The binder covers a helical surface where acidic side chains lie among nonpolar ones, on an LprI-like (lysozyme inhibitor) N-terminal domain-containing protein from Rhodobacterales. Every structure and every verdict on binding here comes from computation, not experiment.

Target sequence: MKRLLAAMLCAFCVPSAVFSDPATECGGSSQVEIGACVAETLERVDLTVDIYLGFAMRAAEALDEITGRSSAVPALDAGQAAWSAYRDAHCDYVGATFGGGSGTAIGVDSCKIKLGRDRAEDLMRYAQ

Starting nanobody: QVQLQESGGGLVQAGGSLRLSCAASGRTSSIFAMGWFRQAPGKEREFVATIRWRSGKTYYTDSVKGRFTISRDNAKNTVYLQMNSLKPDDTAVYYCAASTDPVGSVEDPEDYDYWGQGTQVTVSS

Numbering runs sequentially along each chain, not by an antibody scheme. In the starting model, the binder's CDR2 pairs R52, R54 and K57 with the target's D50, D77 and E43. Binder F32 in CDR1 rests on target G54, while P102 and V103 in CDR3 cover a patch around target I51 and F55. All mutations are in the binder, and each variant is compared with the incumbent, the best design so far.

What happens with F32→M in CDR1 plus R52→K and Y59→W in CDR2?

Prediction: The variant comes out behind, with no reliable pose. In the incumbent, binder F32 lies on target G54, R52 bridges to target D50 while packing on L47, and Y59 grazes L47. Methionine gives up a flat ring and lysine offers fewer hydrogen bonds than arginine; either could matter, as could the bulkier tryptophan.

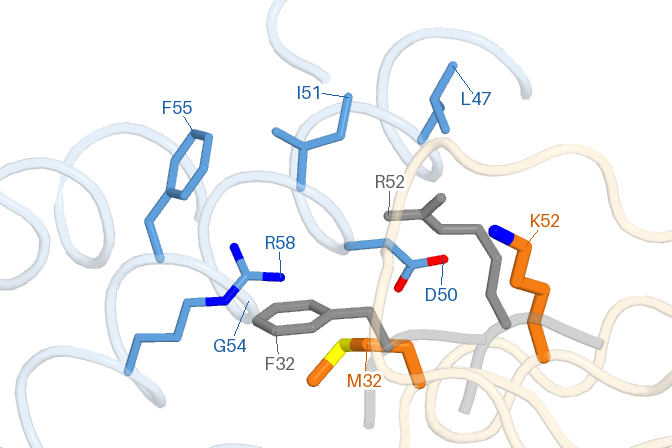
F32→M and R52→K near target L47, D50 and G54, with old side chains gray, new ones orange and target residues blue. Dashes in these pictures mark polar contacts in a single prediction; only those that persist from model to model count as bonds in the text.

How do S30→K in CDR1, S55→H in CDR2 and E107→D in CDR3 fare?

Prediction: A predicted gain, and all three enter the incumbent. Binder S55 merely packed against target D50; histidine hydrogen-bonds to it and packs on target D46. Binder position 30 still just brushes target E61, and 107 has no lasting contact either way, so histidine is the likeliest contributor, though it is not isolated. Elsewhere, binder P102 picks up target D50, while R52 and V103 lose their packing on target L47 and F55.

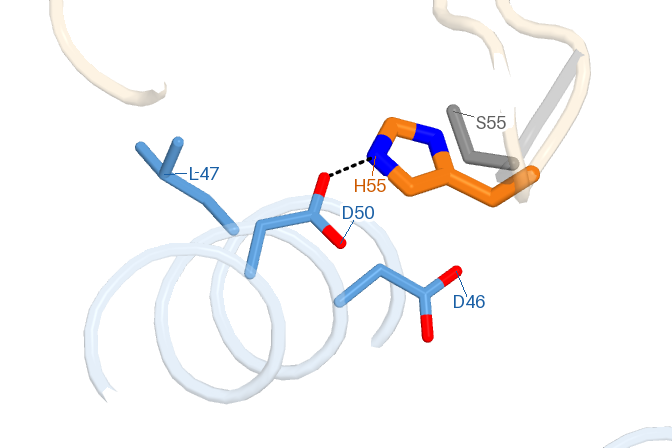
S55→H beside target D46, L47 and D50, with the old binder laid onto the new pose.

What follows from H55→K and K57→R in CDR2, with V103→Y in CDR3?

Prediction: A large predicted loss. Binder H55 has its hydrogen bond to target D50, K57 packs on target E43, and V103 on target I51. The variant cannot be placed confidently. Flexible lysine may substitute poorly for the ring, or tyrosine may be too large for valine's place.

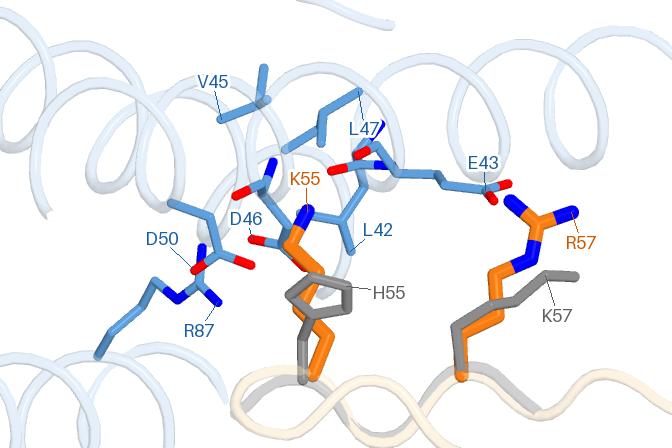
H55→K and K57→R near target E43, D46 and D50, with the variant laid onto the earlier pose.

Is the calculation for or against R54→N and H55→S in CDR2, with T100→D in CDR3?

Prediction: It strongly disfavors them and finds no dependable pose. The shorter side chains plausibly surrender binder R54's packing on target L53 and H55's hold on target D46 and D50. Binder T100 has no stable contact to lose, but aspartate adds negative charge near an acidic surface.

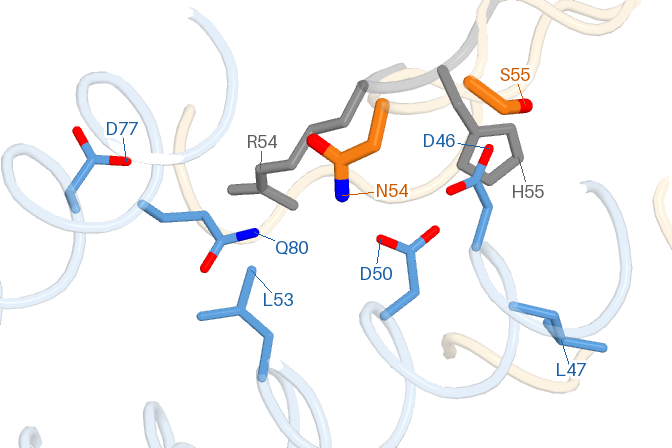
R54→N and H55→S near target D46, D50 and L53, with the variant laid onto the earlier pose.

Where do K30→Y and F32→R in CDR1, with H55→S, leave the design?

Prediction: Far behind, and without a settled pose. Binder K30 only skims target E61, but F32 now lies across target D50, L53 and G54. Glycine leaves the helix backbone exposed, which probably suits a ring better than a charged chain. Serine again removes the histidine, so the blame cannot be divided.

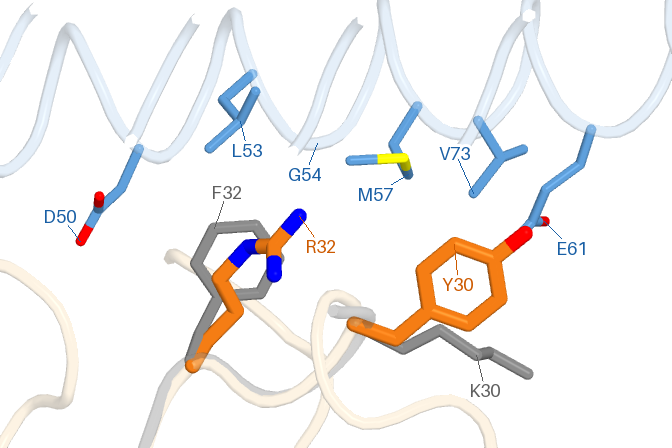
F32→R and K30→Y near target L53, G54 and E61, with the variant laid onto the earlier pose.

What is the effect of K57→I in CDR2 and P102→R in CDR3?

Prediction: The pair is predicted to be very harmful, leaving the docking uncertain. Binder K57 packs on target E43, and P102 on target D50 and I51. Isoleucine removes a positive charge beside an acid, while arginine replaces a compact, loop-stiffening residue with a long one that may not fit.

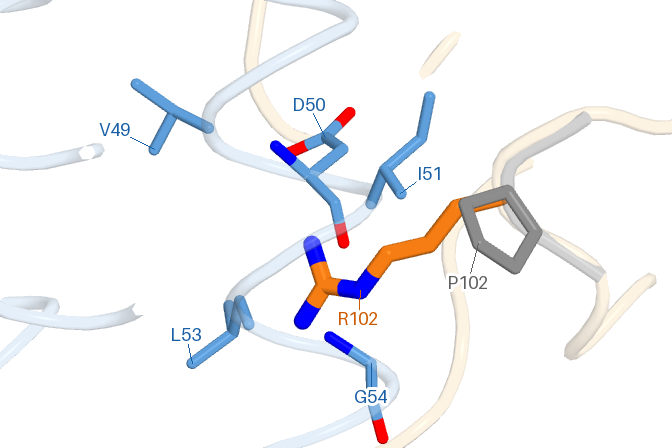
P102→R near target D50 and I51, with the variant laid onto the earlier pose.

How does a variant with F32→I in CDR1 and R54→F and Y59→N in CDR2 compare?

Prediction: It is a much poorer predicted binder, with no trustworthy pose. At stake are binder F32's seat over target G54, R54's packing on target L53, and Y59's hydrogen bond to target E43. Branched isoleucine may cover the helix poorly, phenylalanine has no polar tip, and asparagine may fall short of the glutamate.

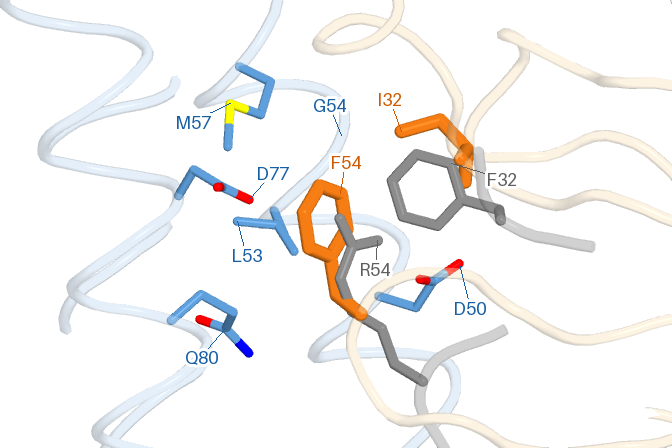
R54→F and F32→I near target L53, G54 and D77.

What do K30→R in CDR1 and K57→T in CDR2 do?

Prediction: They are predicted to be harmless but no help, so the incumbent stays. Binder R30 turns a glancing contact with target E61 into packing and a salt bridge, while T57 loses lysine's contact with target E43. The effects may cancel, or both may be small.

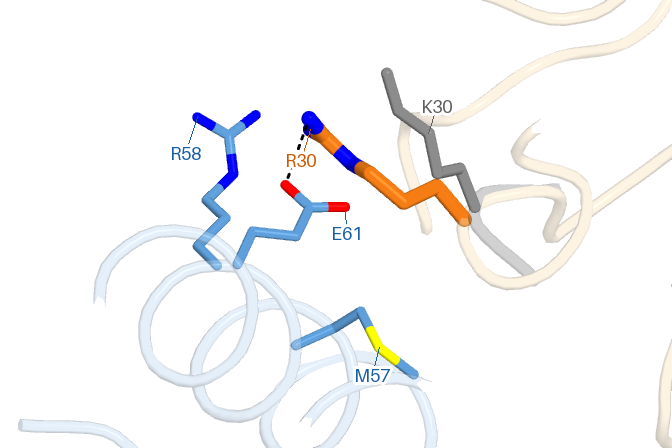
K30→R near target M57, R58 and E61.

What about H55→R and Y59→F, both in CDR2?

Prediction: The calculation heavily disfavors the pair and yields no firm pose. Phenylalanine lacks the hydroxyl with which binder Y59 can bond to target E43. Arginine might seem suited to target D46 and D50, but histidine's size and shape may matter more there than charge.

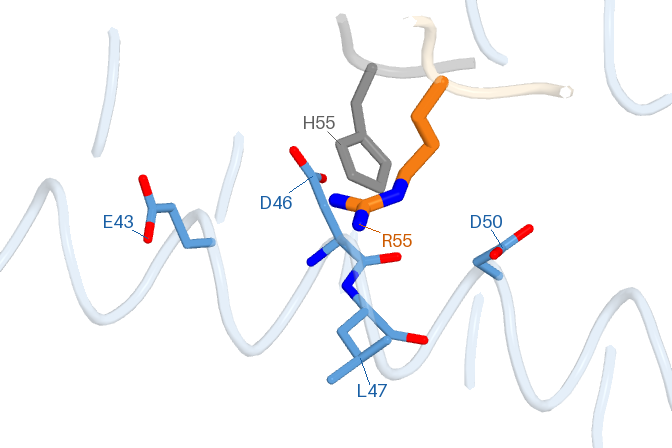
H55→R near target E43, D46, L47 and D50.

How do R54→L and H55→D in CDR2 perform alongside V103→M in CDR3?

Prediction: They come out far behind, with the binding mode unresolved. Aspartate would face target D46 and D50, the partners of binder H55, and is likely repelled. Leucine and methionine could in principle preserve the packing on target L53 and I51, respectively; their own effects are unknown.

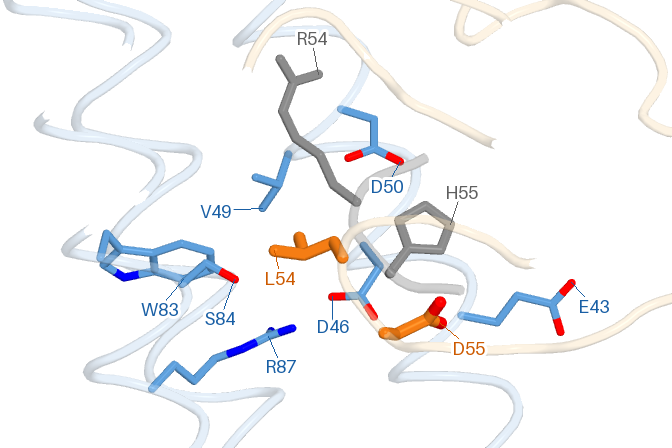
R54→L and H55→D near target D46, D50 and S84.

What results from S29→G in CDR1 and R52→D in CDR2?

Prediction: A steep predicted loss, with no convincing pose. Glycine removes the side chain of binder S29, which packs on target M57 and D77. Binder R52 only grazes target L47 in this incumbent, so its contacts explain little, but reversing its charge near target D50 could be costly.

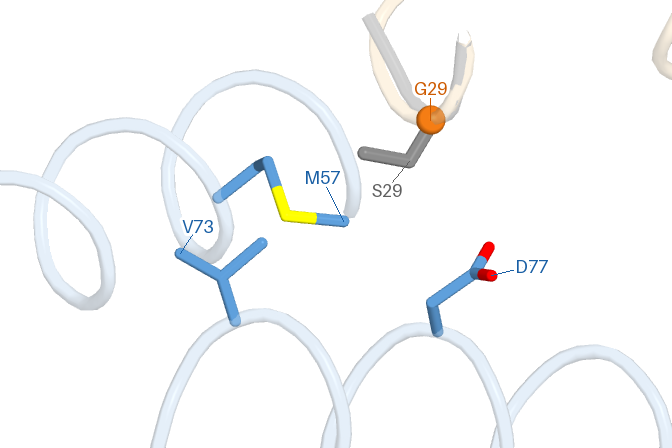
S29→G near target M57, V73 and D77, with the variant laid onto the earlier pose.

What changes with K30→R and F32→K, both in CDR1?

Prediction: The variant is a far poorer predicted binder and lacks a reliable pose. Binder K30 hardly meets target E61, and arginine there was tolerated alongside K57→T. Suspicion therefore falls on the loss of F32's ring from target D50, L53 and G54.

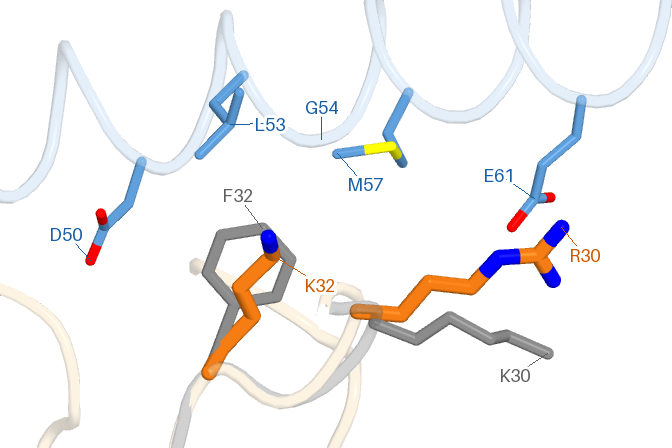
F32→K and K30→R near target L53, G54 and E61, with the variant laid onto the earlier pose.

How does the design respond to R54→Y and K57→R in CDR2?

Prediction: It comes out ahead, and both mutations are carried forward. Binder Y54 keeps arginine's packing on target L53, adds Q80, hydrogen-bonds to D77 and makes a backbone hydrogen bond with S84. Binder R57 still packs on target E43 and adds a salt bridge to D46. A ring with a polar tip seems to suit the mixed surface at 54, though the credit is shared. R57's presence here also suggests that its earlier failure owed more to H55→K or V103→Y.

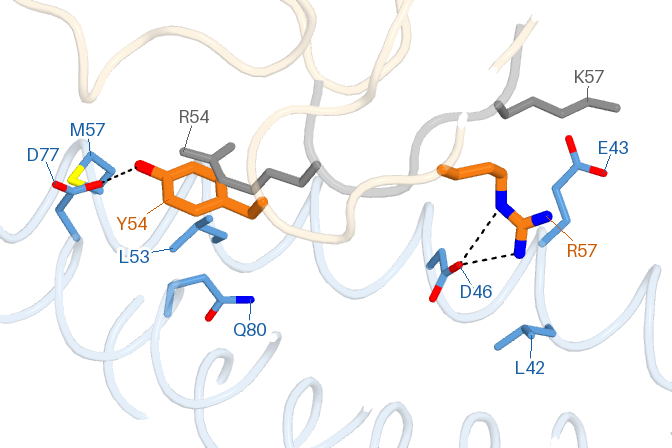
R54→Y and K57→R among target E43, D46, L53, D77 and Q80.

What comes of R27→G and S29→D in CDR1, with R52→E in CDR2?

Prediction: These are predicted to be severely harmful, and no clear pose emerges. In the current incumbent, binder R27 and R52 form salt bridges with target E61 and D50, and S29 packs on target M57. Removing those positive charges while adding acids probably sets the binder against the target's own charge.

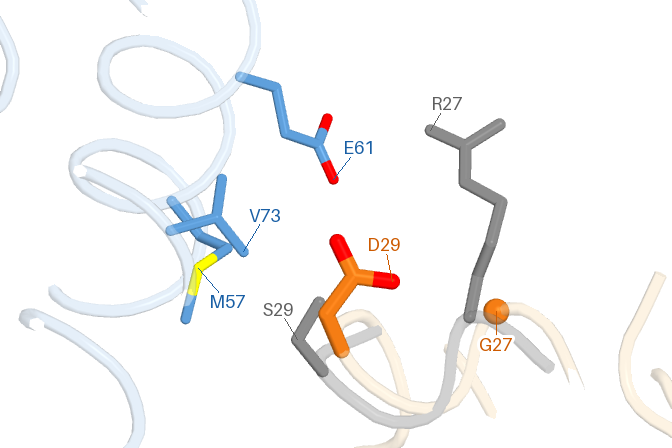
S29→D and R27→G near target M57, E61 and V73, with the variant laid onto the earlier pose.

What is the outcome of S29→V and K30→S in CDR1?

Prediction: The calculation favors them, and they join the incumbent. Packing on target M57 passes from binder position 29, where valine has no persistent contact, to S30, whose lysine predecessor only brushed target E61. Binder Y54 gains packing on target D77, and framework N74 on target A81. A subtle reseating may explain the gain better than either new side chain does.

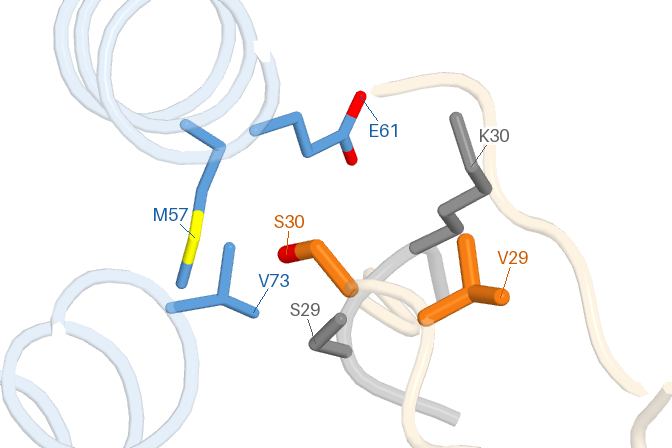
S29→V and K30→S near target M57, E61 and V73.

This last variant is the best overall, a far better predicted binder than the start, with a confidently modelled interface. It carries S29→V, S30 restored, R54→Y, S55→H, K57→R and E107→D.

Final sequence: QVQLQESGGGLVQAGGSLRLSCAASGRTVSIFAMGWFRQAPGKEREFVATIRWYHGRTYYTDSVKGRFTISRDNAKNTVYLQMNSLKPDDTAVYYCAASTDPVGSVDDPEDYDYWGQGTQVTVSS

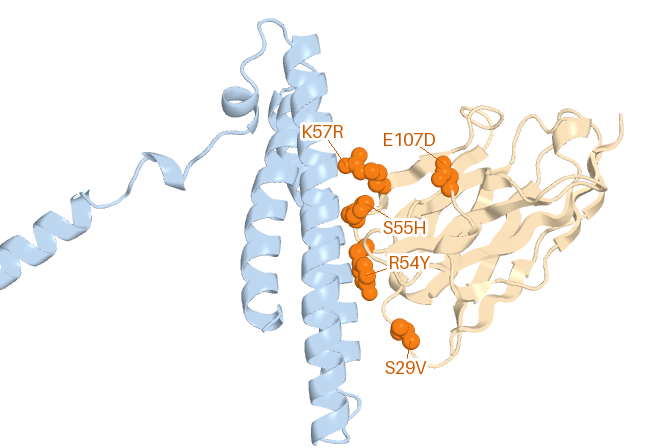
The final complex, target pale blue and binder pale orange, with side chains that differ from the start as orange spheres.

The predictions favor a CDR2 that answers the target's acids: arginine at 52 for D50, histidine at 55 for D46 and D50, arginine at 57 for E43 and D46, and tyrosine at 54 to pack on L53 and Q80 while bonding to D77. Around this core they favor binder F32 flat over target G54, compact P102 and V103 against target D50 and I51, and a small residue at 30 beside target M57.

They disfavor variants that bring new acids to this face or replace binder F32, R52, H55, Y59, P102 or V103, although those mutations always came with others. Positive charge alone appears insufficient: the calculations prefer it where the side chain also fits the helical surface.